Interviewer: What is the target?

Designer: Large ribosomal subunit protein bL17, from an unclassified Chloroflexota bacterium.

Interviewer: And the site?

Designer: A mostly helical surface where lysines K63, K64, K73 and K77 lie among Y60, V76, F80 and I81, beside loop residues D58 and N59. Every structure and outcome here is computed, not measured.

Interviewer: The target sequence is: MKHKIQRRRFDMPTSQRMAMLRNLTTDVLKYGYVKTTEARAKELRRLVDRMITLGKKDNYESKKKASGFIYDKNTVKKLFIEIAPKYSDRNGGYTRVIKLPNRKGDDSKMARIELV

The starting binder, with 74 residues and two helices, is: MEENKEIRKILEKELNILYDILIPVFKRIRKVRKELEKNPGDKKLKEELEIYMKKLDKVFEAIDILEELKDKYQ

Binder N16 touches target Y60 and hydrogen-bonds to K64. Binder R30 pairs with target D58, bonds to F80's backbone and touches I81 and P85, but sits near positive K63. Does N16E+R30Y change the hold?

Designer: Yes, it is predicted to hold better, and becomes the parent sequence. E16 keeps target Y60, which binder E12 and L15 now also reach, while Y30 rests on target P85 and K86. Removing repulsion with K63 may help, though neither mutation is isolated.

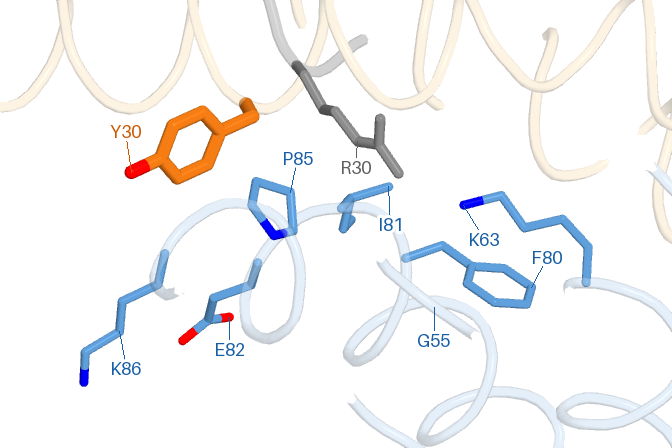
R30Y near target K63, P85 and K86, with the old side chain gray, the new one orange and target residues blue. Each close-up shows one of several predicted models, with close polar atoms joined by dashes; the text counts only contacts that most of the models share.

Interviewer: Binder M1 has no steady contact, R33 pairs with target E82, and L56 touches target K77 and I81. Is M1N+R33M+L56Y neutral?

Designer: No, it is predicted to be very detrimental, with no reliable placement on the target. Tyrosine might crowd its neighbors, but any of these mutations could contribute.

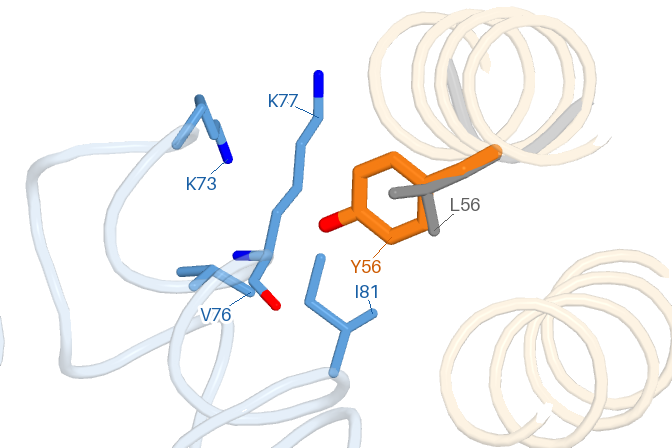
L56Y overlaid on the parent's pose, near target K77 and I81.

Interviewer: Binder E12 engages target Y60 and K64, L56 touches target K77 and I81, and F60 lies against target V76, K77 and F80. What does E12L+L56E+F60Y do?

Designer: It greatly weakens predicted binding, leaving no convincing complex. Losing E12's charge while making a greasy patch more polar could explain it.

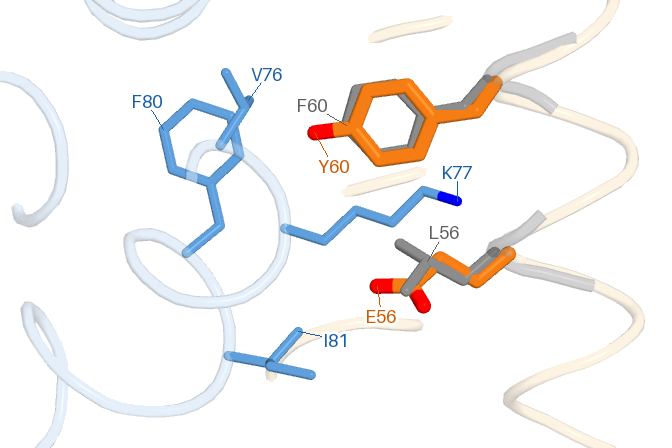
F60Y and L56E overlaid on the parent's pose, near target V76, K77, F80 and I81.

Interviewer: Binder L15 touches target Y60, F26 spans target K63, F80 and I81, and I29 meets I81. Would L15I+F26A+I29V be an upgrade?

Designer: No, a predicted downgrade. V29 keeps I81, but I15 and A26 only graze their partners. Binder L22 and I23 pick up target F80 and K63, apparently without fully compensating.

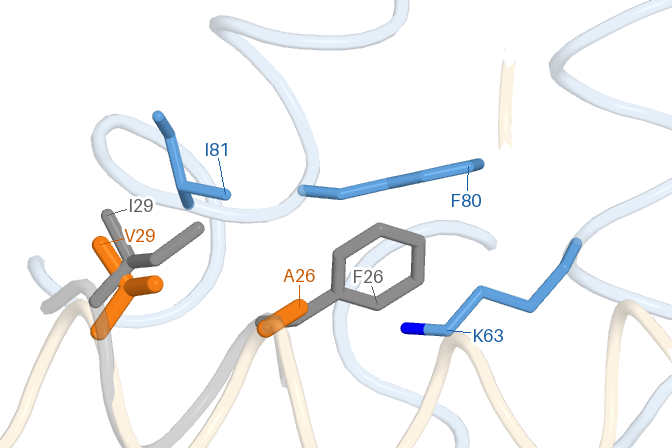
F26A and I29V beside target K63, F80 and I81.

Interviewer: Binder M53 touches target I81, D57 pairs with target K77, and F60 covers the V76 patch. Should M53F+D57Q+F60Y leave binding intact?

Designer: No, the prediction is much worse, and the placement is uncertain. Glutamine cannot form a salt bridge, and the larger side chains may fit poorly.

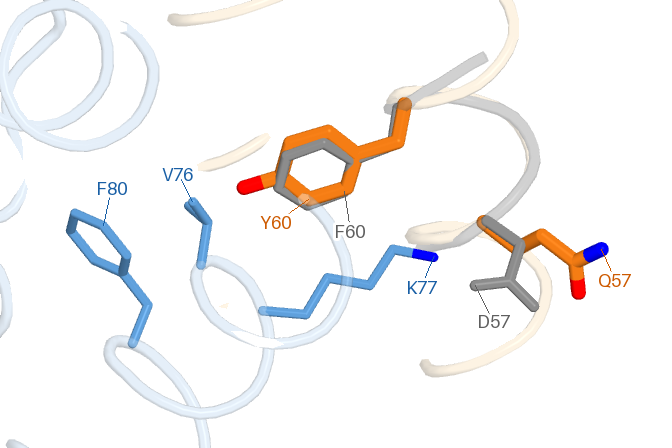
F60Y and D57Q beside target V76, K77 and F80.

Interviewer: Binder R33 pairs with target E82, while M1 and K34 lack steady contacts. Which way would M1N+R33M+K34Q move binding?

Designer: Upward, by prediction, and this becomes the parent sequence. M33 lies against E82; N1 and Q34 stay off the target. Shedding positive charge may suit this lysine-rich site. The result also casts suspicion on L56Y in the earlier M1N+R33M variant.

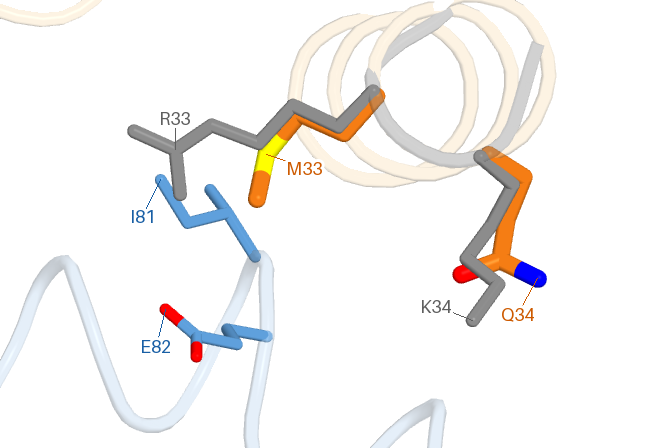
R33M and K34Q near target I81 and E82.

Interviewer: Binder D57 pairs with target K77, and E67 has no steady partner. Does D57W+E67W alter the hold?

Designer: Yes, it is predicted to lose hold badly, with no dependable pose. Replacing acids with bulky rings probably sacrifices attraction to the lysines.

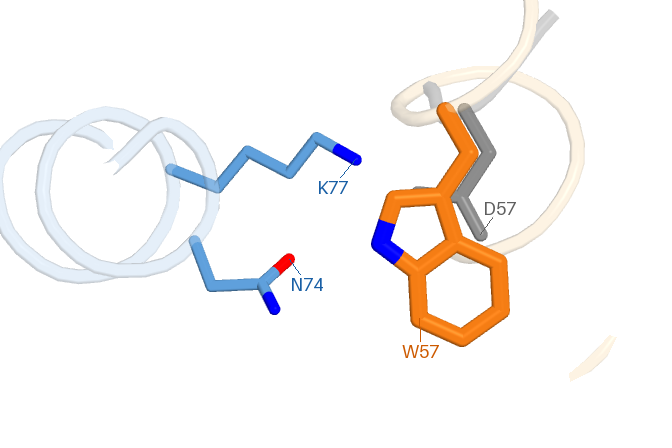
D57W overlaid on the parent's pose, near target N74 and K77.

Interviewer: Binder E6 makes no steady contact, and L56 now touches just target K77. Is E6K+L56Y neutral?

Designer: No, it is computed to be highly detrimental, and no clear pose emerges. Tyrosine is again suspect, though the added positive charge could matter.

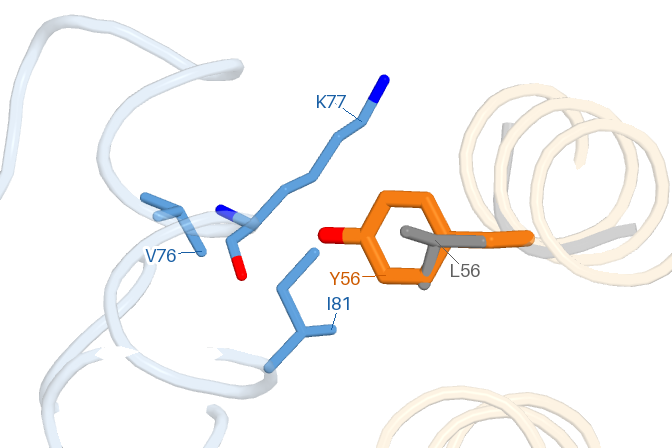
L56Y overlaid on the parent's pose, near target V76, K77 and I81.

Interviewer: Binder Y19 touches target Y60 and K63 and hydrogen-bonds to S67; binder D64 pairs with target K73. What does Y19I+D64Y do?

Designer: Predicted binding weakens sharply, without a trustworthy pose. Neither replacement can reproduce the original polar interaction, which may be why.

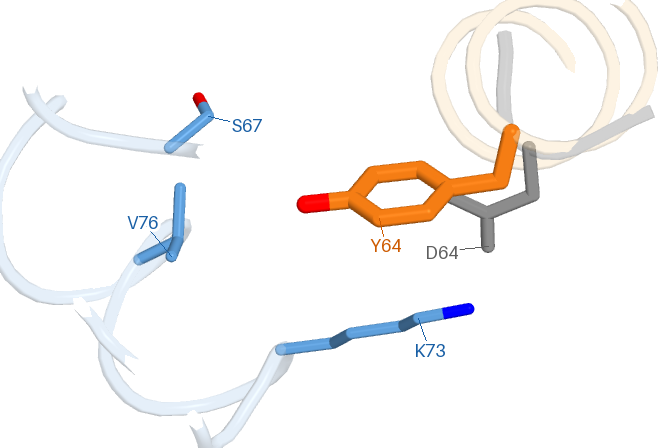
D64Y overlaid on the parent's pose, near target S67, K73 and V76.

Interviewer: Binder K46 has no steady partner, and L56 meets target K77. Would K46Q+L56Y be an upgrade?

Designer: No, a steep predicted downgrade, with the placement unresolved. Since position 46 is off the interface, tyrosine seems the likelier cause in this setting.

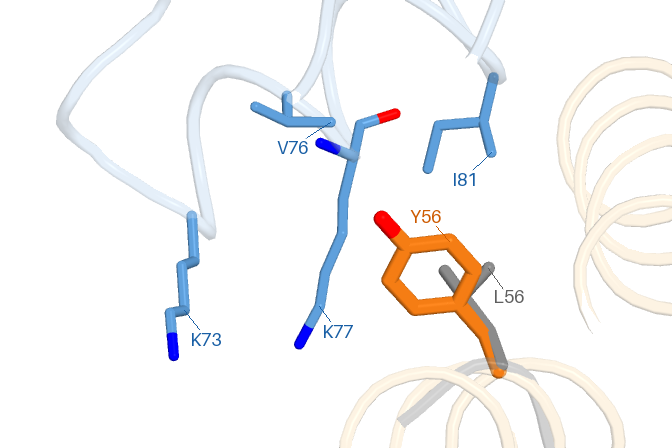
L56Y overlaid on the parent's pose, near target K73, K77 and I81.

Interviewer: Binder L15 touches target Y60, I23 rests on target D58 and N59, and K70 sits near target K64. Should L15F+I23A+K70S leave binding intact?

Designer: No, it is predicted to be far worse, with no credible pose. Lost packing on the loop, or crowding at Y60, may outweigh any relief from repulsion.

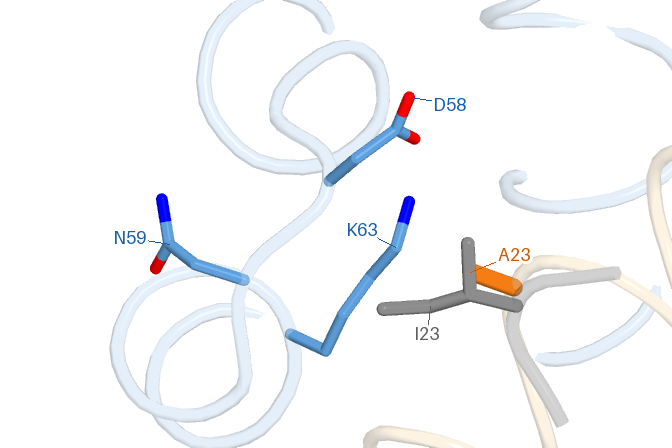
I23A overlaid on the parent's pose, near target D58, N59 and K63.

Interviewer: Binder L15 meets target Y60, F26 spans target K63, F80 and I81, and A62 lacks steady contact. Which way does L15I+F26A+A62G move binding?

Designer: The prediction stays about level, so the parent sequence remains. I15 skims Y60, A26 touches F80, and binder L22 and I23 again seem to fill in. L15I+F26A is tolerated here, but the parent and third mutation both differ from before.

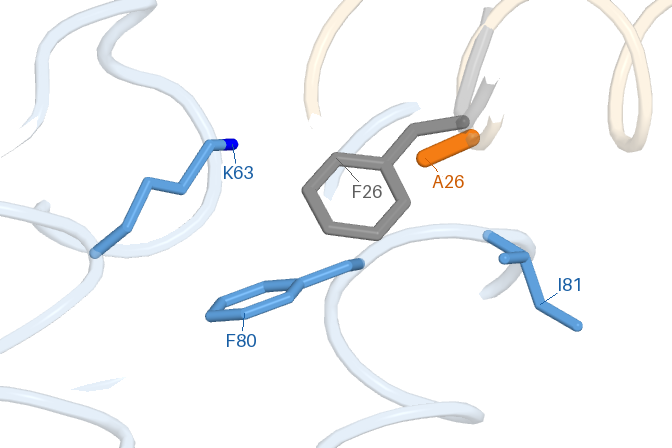
F26A beside target K63, F80 and I81.

Interviewer: Binder Y30 touches target I81 and P85, D64 pairs with target K73, and K70 is near target K64. Does Y30R+D64E+K70R change the hold?

Designer: Yes, the predicted hold is much poorer. R30 regains target D58 but also the repulsion with K63. E64 touches K73 without a salt bridge, R70 has no steady contact, and binder contacts with target Y60 thin out. The damage may be shared.

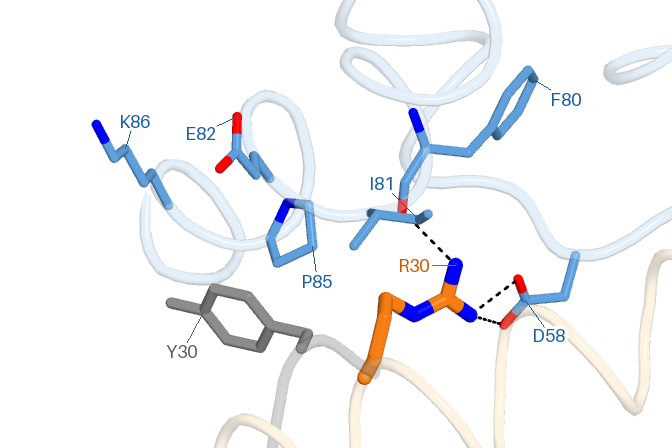
Y30R near target D58, F80 and P85.

Interviewer: Binder D64 pairs with target K73, while I65 has no steady contact. Is D64Q+I65R neutral?

Designer: No, it is predicted to be very detrimental. Q64 only brushes K73, R65 finds no partner, and binder M33 loses target E82. The missing salt bridge is a plausible cause, alongside the extra positive charge.

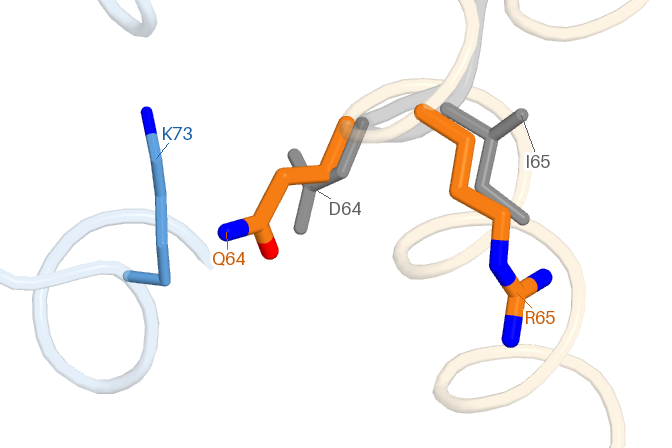
D64Q and I65R near target K73.

Interviewer: Binder F26 spans target K63, F80 and I81, E35 lacks steady contact, and L56 meets target K77. What does F26A+E35A+L56Y do?

Designer: Predicted binding holds steady, and the parent sequence stays. Y56 touches K77 and I81, A26 grazes F80 and I81, and binder F60 shifts toward target K73. So tyrosine can fit, perhaps because shrinking F26 makes room.

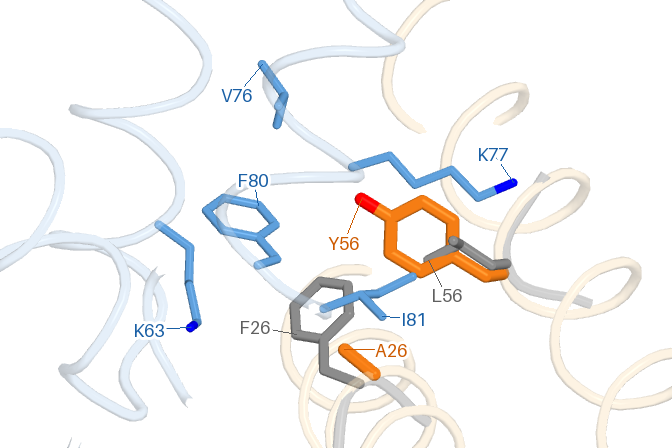
L56Y and F26A beside target K77, F80 and I81.

Interviewer: Binder K27 pairs with target D58, and F60 covers target V76, K77 and F80. Would K27R+F60M be an upgrade?

Designer: No, a large predicted downgrade, with no well-defined pose. Arginine keeps the charge, so I suspect the loss of phenylalanine's flat ring.

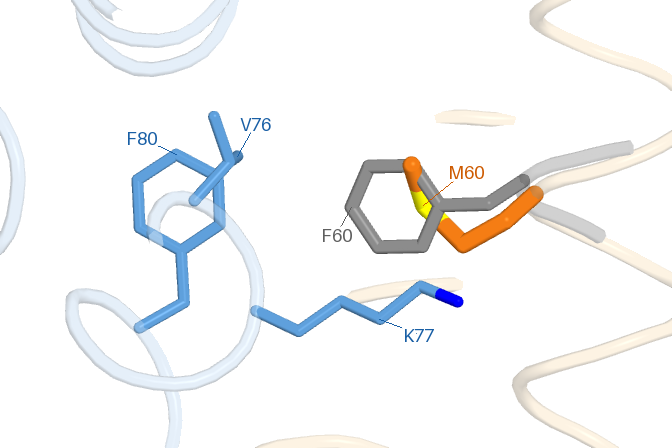
F60M overlaid on the parent's pose, near target V76, K77 and F80.

Interviewer: Binder F26 touches target K63, F80 and I81, and E67 has no steady partner. Should F26P+E67N leave binding intact?

Designer: No, the prediction is far worse. P26 still touches F80 and I81, but binder L15 loses target Y60 and Y19 loses its bond to target S67. Since alanine can be tolerated here, proline may be distorting the helix.

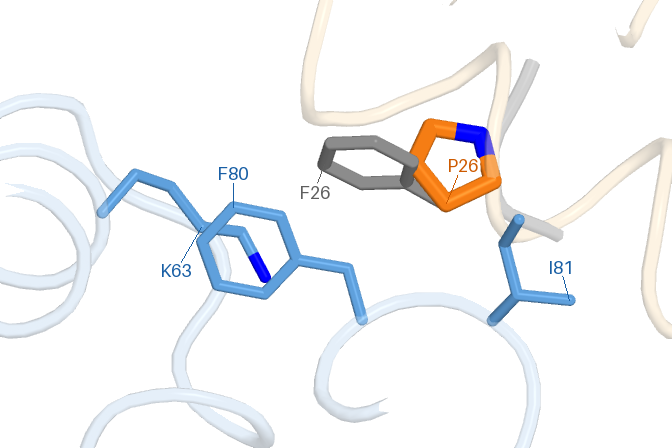
F26P beside target K63, F80 and I81.

Interviewer: Which design comes out best?

Designer: The one carrying M1N+N16E+R30Y+R33M+K34Q, predicted to bind far better than the start, with a confidently modelled interface: NEENKEIRKILEKELEILYDILIPVFKRIYKVMQELEKNPGDKKLKEELEIYMKKLDKVFEAIDILEELKDKYQ

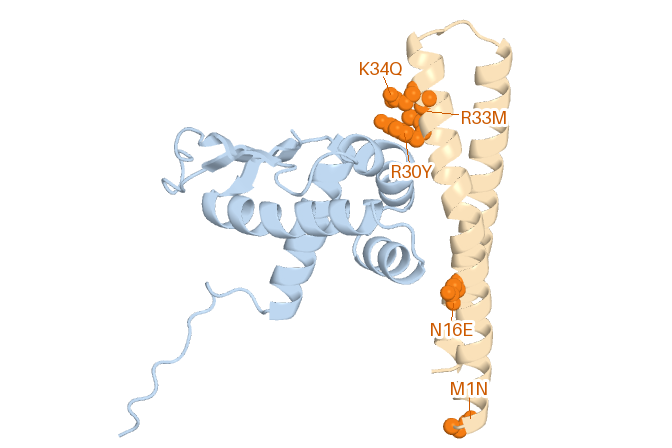
The final complex, with the target pale blue, the binder pale orange and side chains that differ from the start as orange spheres.

Interviewer: What does this target want from a binder?

Designer: The predictions favor acids facing its lysines: binder E12 at target K64, D57 at K77 and the short D64 at K73. Between them, they favor close packing, with binder L15 and Y19 on target Y60, I23 on the loop beside the K27 salt bridge, F60 on target V76 and F80, and I29 and M53 on target I81. Uncharged Y30 and M33 suit the edge near target P85 and E82, while binder F26 can sometimes shrink.

They disfavor added positive charge, proline in the helix, replacing F60, and tyrosine at binder position 56 while F26 remains. Because the mutations come in groups, these preferences are inferences.